Tuning a minibinder against a Litoreibacter sulfotransferase

The surface this binder covers is formed mainly by two helical stretches of its target, a sulfotransferase family protein from Litoreibacter. It mixes aromatic and aliphatic side chains with polar and charged ones. The binder is a 65-residue minibinder with two helices facing that surface.

Target sequence: MLHIGKTGGSYLRSILRHNESRWTHPLHLLGHGATLKGTAKRFGADRQLAFVVRDPVARFSSAFYSRQRQGRPTYQSQWSAEEATAFLWFETAEELALAPASDSPREKSAALFAFDAIQHLKGDLRHYLGGVDTLMTERDNIAVCVDLSDLDTHLPAIMTRLGLPDFEMPPKPKTHAAPVPVPKLSAQAEAALRTHWAEELELYDVACDIACQLGFGQLSG

Starting binder sequence: MFNLEELSPRQQKAARRFKSDMDALDKTFEGLGPSADDLYEKKASRLMSNFVKDLLRIAEEEANE

In silico complex, binder last:
Amino acid sequence: MLHIGKTGGSYLRSILRHNESRWTHPLHLLGHGATLKGTAKRFGADRQLAFVVRDPVARFSSAFYSRQRQGRPTYQSQWSAEEATAFLWFETAEELALAPASDSPREKSAALFAFDAIQHLKGDLRHYLGGVDTLMTERDNIAVCVDLSDLDTHLPAIMTRLGLPDFEMPPKPKTHAAPVPVPKLSAQAEAALRTHWAEELELYDVACDIACQLGFGQLSG
Amino acid sequence: MFNLEELSPRQQKAARRFKSDMDALDKTFEGLGPSADDLYEKKASRLMSNFVKDLLRIAEEEANE
Repeated sequence: MLHIGKTGGSYLRSILRHNESRWTHPLHLLGHGATLKGTAKRFGADRQLAFVVRDPVARFSSAFYSRQRQGRPTYQSQWSAEEATAFLWFETAEELALAPASDSPREKSAALFAFDAIQHLKGDLRHYLGGVDTLMTERDNIAVCVDLSDLDTHLPAIMTRLGLPDFEMPPKPKTHAAPVPVPKLSAQAEAALRTHWAEELELYDVACDIACQLGFGQLSG
Repeated sequence: MFNLEELSPRQQKAARRFKSDMDALDKTFEGLGPSADDLYEKKASRLMSNFVKDLLRIAEEEANE
């Protein structure tokens, strides 16, 4: 299983680990250093791939503010020096989302720095999946691809596909903290962010199409 | 702009120098138009990278005092 950062892969990993005694085949739960292309070298061209994806725009504001408060209250992770520099420039997610579209070279340069500096905003889908052409080359080796928002709906079918039809859910977490409310992006800021992430979003859309083809797509609304 | 309250006094001094360097860069590029934007970005990125190094160096020095 390829572990793409901040897409909910940790949730699926925890279920697989909880059921380790039931594995009918070797499952390799890969860390964040693994890429789609790298798995061909490690496991051969005929390996089967599983991964979870998420709309990067849908999580942008919550990711920004979580890092700005150093992960509190859920966890504590001090800023890197790069993150500290980025948060000197940008106080709000709205400001950062608009900045790549700014006519100011200073704002654009600071935005490019910040998108690379802030944890959970760097490390893109292209890094893990190698782009549209690479993803489509490996299409027949993808056993599971699912959007985070559809994961719970398809979990029994996904686990059956992975050889675990009789899986058990791990114990629920004790802490059920309410989500920290965050300001919504304006329509202008969202549009600017979608333009900045146009290549990322194209790859995300292709992954969602693969999920649909595999039977793990969004159910009709 | 800069939230200096998270920085030590030495780090605050480095941040003011960094801001001065960015202002000087802006002045140098004033009126040059969009064709200079790539060069501006490269120079601004270097100033930001140097400031990151300054923050790390000062923090290490202060931890050893």

Every structure here, and every gain, loss or tie, is computed rather than measured. Each variant adds one mutation to the template, meaning the best design so far, and is compared with it.

Binder Phe51, in helix 2, rests against target Thr85 and Leu88. Is F51K a gain, a loss or neutral for binding? A predicted loss. The variant cannot be placed reliably on the target, so its contacts are unknown. A charged lysine is probably a poor substitute for a ring covering nonpolar surface.

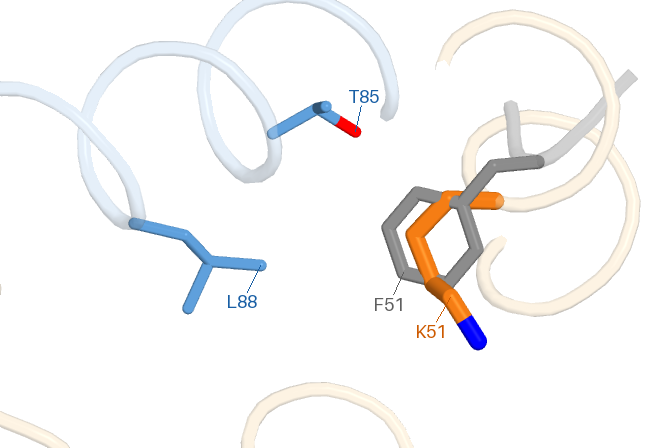
F51K beside target Thr85 and Leu88, with the old side chain gray, the new one orange and target residues blue. These views use one predicted model apiece and draw its polar contacts as dashes; only those that persist from model to model count as bonds in the text.

Binder Asp26, in helix 1, lies against target Arg106 and forms a salt bridge with it. Which binds more strongly, D26T or the template? The template, by prediction. No dependable bound arrangement emerges, but neutral threonine cannot supply the charge that pairs with arginine, which may explain the decline.

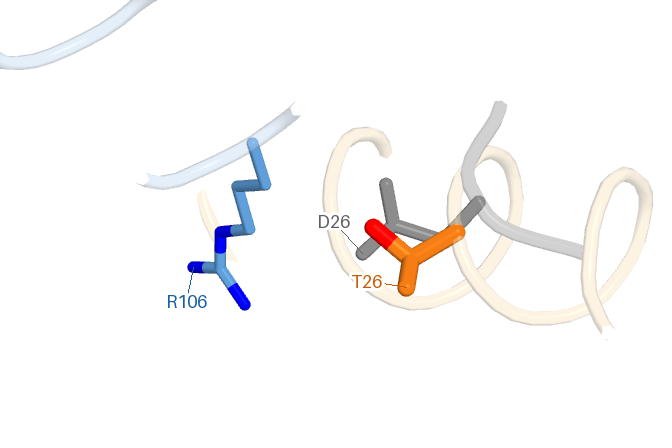
D26T next to target Arg106.

D26K puts a positive charge in place of that same partner of target Arg106. How is binding affected? Negatively, in the calculation. The variant's position is uncertain, though a lysine here would be expected to repel the arginine that aspartate attracts.

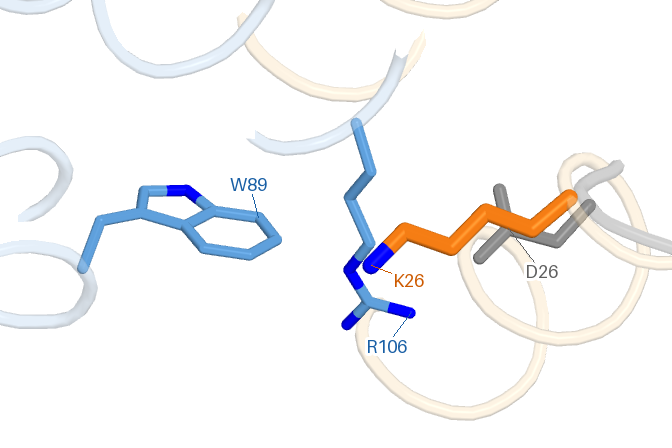
D26K laid onto the template's pose, with target Trp89 and Arg106.

Binder Val52, in helix 2, nestles among target Ala81, Glu82 and Phe113. What consequence does V52K have? Predicted binding becomes weaker, and the complex has no trustworthy structure. Although lysine might seem a good partner for Glu82, its long, charged side chain may not fit where compact valine does.

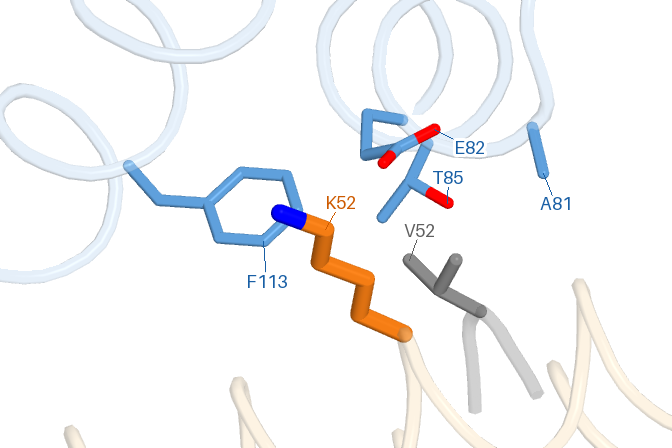
V52K among target Ala81, Glu82, Thr85 and Phe113.

D26S replaces the binder aspartate paired with target Arg106 by a small serine. Does it weaken binding? Yes, it is predicted to, and no clear binding geometry results. Threonine, lysine and serine all lack the negative charge, suggesting that the salt bridge is what matters.

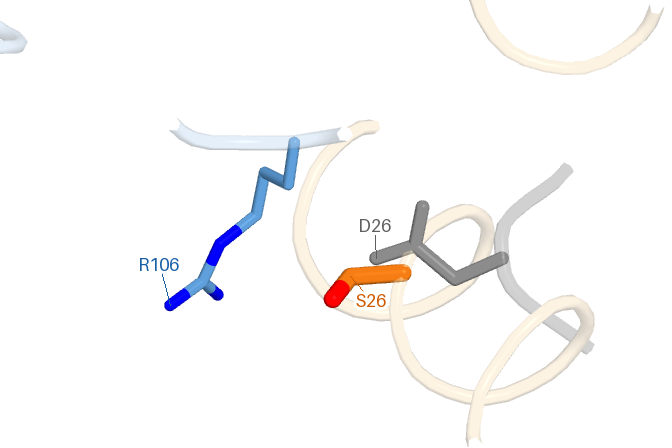
D26S next to target Arg106.

Binder Met22, in helix 1, touches target Trp89 and Arg106. Would passing over M22Q mean missing a better binder? No, computed binding declines. Where the variant sits is unresolved. Glutamine has a similar length, but its polar amide plausibly makes a poorer neighbour for the tryptophan ring.

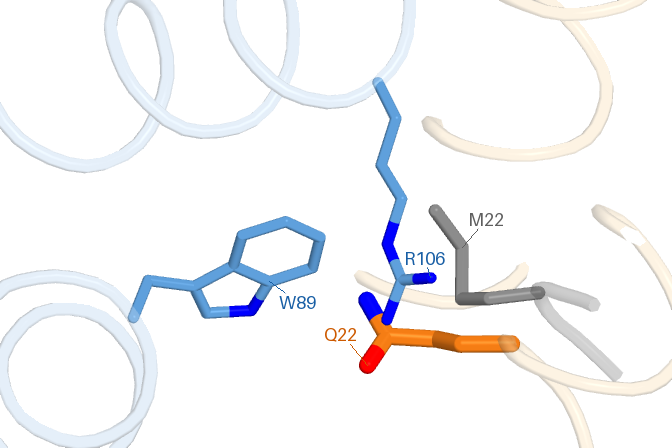
M22Q beside target Trp89 and Arg106.

M22W swaps that methionine, against target Trp89 and Arg106, for a large aromatic. Gain, loss or neutral? About neutral, as modelled. Binder Trp22 keeps both contacts and reaches target Ala110, while binder Met48 loses touch with Ala110. The exchange may simply cancel out, and the starting design remains the template.

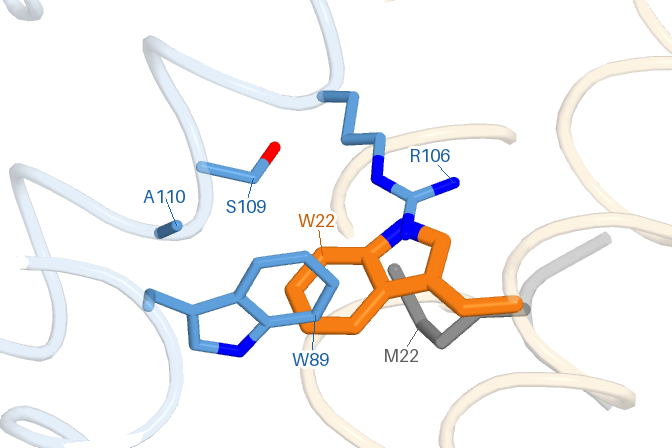
M22W with target Trp89, Arg106, Ser109 and Ala110.

Binder Ala15, in helix 1, makes no consistent contact with the target. Which binds more strongly, A15V or the template? The variant appears stronger in the prediction. Val15 meets target Leu88, and binder Phe18 now does too. The extra methyl groups probably extend the hydrophobic packing around that leucine. A15V joins the template.

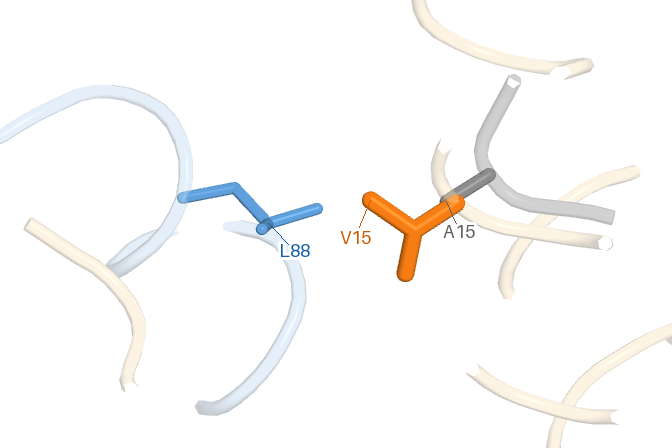
A15V beside target Leu88.

Binder Leu7, in the loop before helix 1, also has no lasting contact with the target. How does L7F affect binding? Positively, by prediction. Phe7 lies against target Ala84 and Leu88, so the larger ring seems to reach nonpolar surface that leucine misses. The template now carries L7F and A15V.

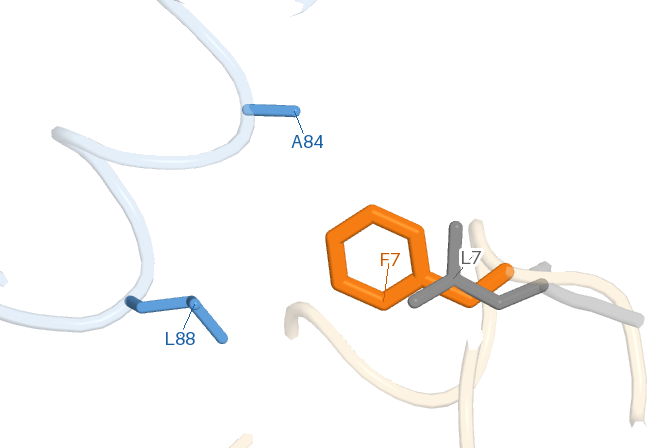
L7F with target Ala84 and Leu88.

V52L adds one carbon to the binder valine held among target Ala81, Glu82 and Phe113. What does that do to binding? It becomes much weaker in the calculation, with no reliable placement. Leucine is hydrophobic too, so size and branching apparently matter here as well as polarity.

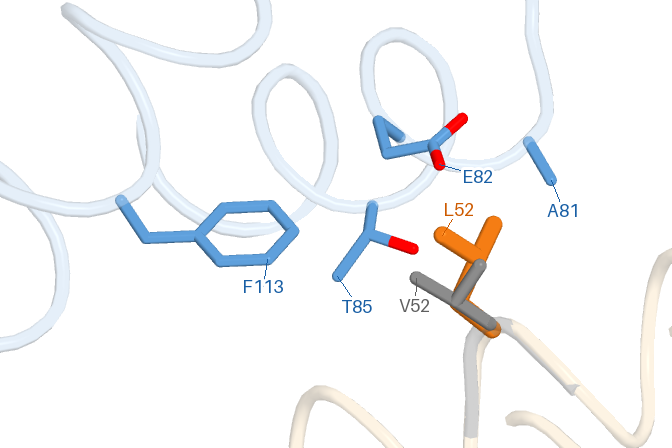
V52L laid onto the template's pose, with target Ala81, Glu82, Thr85 and Phe113.

M22Y puts tyrosine where the binder's methionine meets target Trp89 and Arg106. Does it weaken binding? Yes, predicted binding falls sharply, and no convincing complex emerges. Bulk alone is an unlikely cause, since tryptophan is tolerated, albeit on an earlier template. Tyrosine and glutamine both end in an oxygen-bearing polar group, which may be unwelcome here.

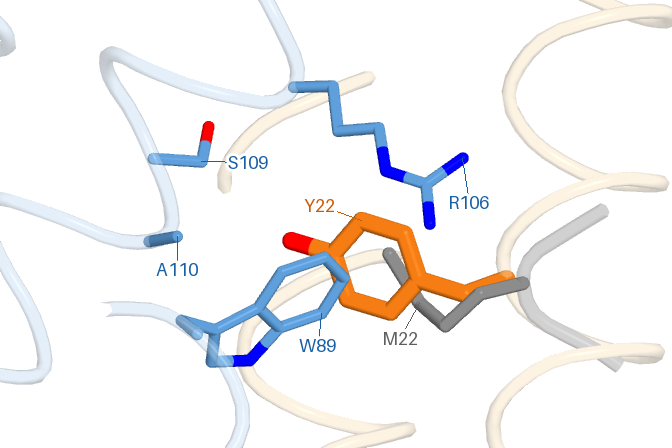
M22Y with target Trp89, Arg106, Ser109 and Ala110.

In the current template, binder Met48 in helix 2 touches target Trp89, Ala110 and Phe113. Would passing over M48H mean missing a better binder? Yes, it is predicted to bind far better. His48 sits against Trp89 and Phe113 and forms a hydrogen bond to Trp89. The Ala110 contact goes, as do contacts from binder Phe2 to target Trp79 and Phe87. A compact ring that both packs and hydrogen-bonds likely outweighs those losses. M48H is carried forward.

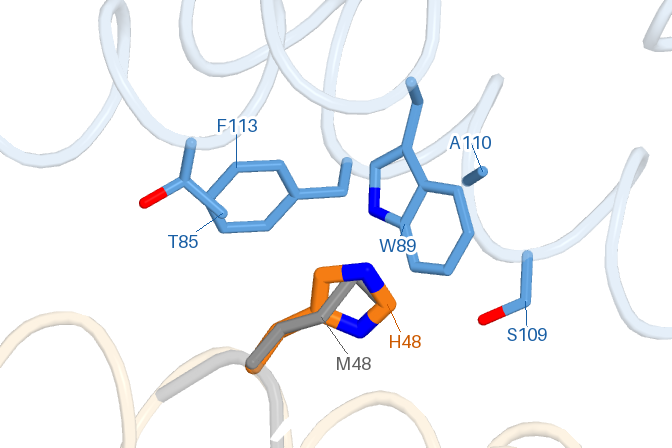
M48H among target Thr85, Trp89, Ser109, Ala110 and Phe113.

Binder Glu41, in helix 2, touches target Ser109 and hydrogen-bonds to it. Is E41I a gain, a loss or neutral? Roughly neutral, by computation. Ile41 leans on target Lys108 and Ser109, and binder Asp37 picks up target Pro105. Added packing perhaps offsets the lost hydrogen bond. The template keeps Glu41.

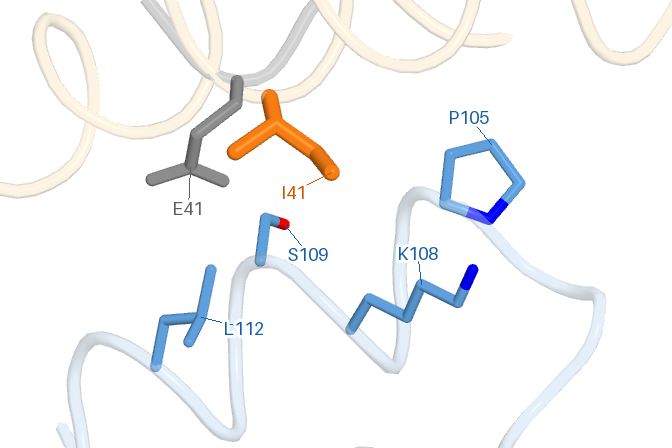
E41I with target Pro105, Lys108, Ser109 and Leu112.

V52N puts a similarly sized polar residue in place of the binder valine beside target Ala81, Glu82 and Phe113. Which binds more strongly, variant or template? The template, by a wide predicted margin. The variant's bound structure is uncertain. Together with lysine and leucine, asparagine suggests that this site needs both compact shape and nonpolar character.

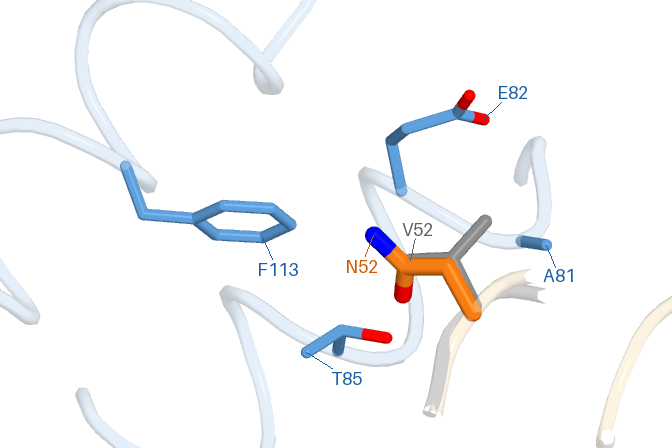
V52N laid onto the template's pose, with target Ala81, Glu82, Thr85 and Phe113.

Binder Phe2, in the N-terminal loop, rests on target Leu88. How is binding affected by F2L? Hardly at all, in the prediction. Leu2 keeps the same contact, so an aromatic ring seems unnecessary for it. The template retains Phe2.

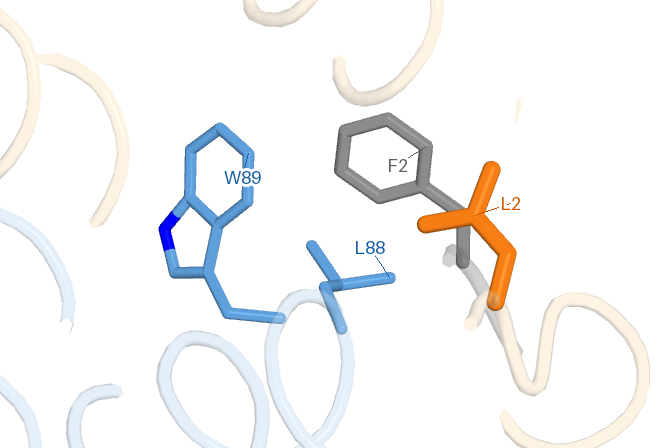
F2L beside target Leu88 and Trp89.

The best design overall combines L7F, A15V and M48H. It is predicted to bind far better than the starting binder, and its interface is modelled with confidence.

Final binder sequence: MFNLEEFSPRQQKAVRRFKSDMDALDKTFEGLGPSADDLYEKKASRLHSNFVKDLLRIAEEEANE

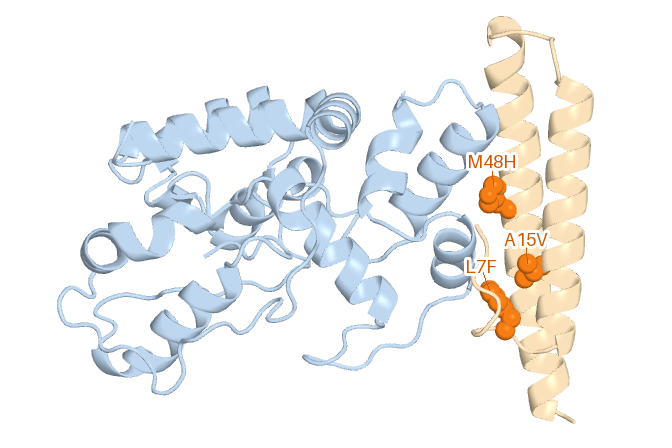
The final complex, with the target pale blue, the binder pale orange and the side chains changed by L7F, A15V and M48H as orange spheres.

For this target, the predictions favor broad hydrophobic cover around Leu88 and Trp89. Binder Phe7, Val15 and Phe51 gather on target Leu88, joined by either phenylalanine or leucine at position 2. Binder Phe18, Met22 and His48 meet target Trp89, with histidine adding a hydrogen bond while also touching target Phe113. Position 22 suits a largely nonpolar side chain: methionine or, on the starting design, tryptophan. Position 41 accepts glutamate or isoleucine.

The predictions also favor a negative charge at binder position 26, where aspartate joins Asp23 in pairing with target Arg106, and a compact valine at position 52 against target Ala81, Glu82 and Phe113. They argue against neutralizing or reversing the charge at 26, lysine at 51, glutamine or tyrosine at 22, and longer or polar side chains at 52.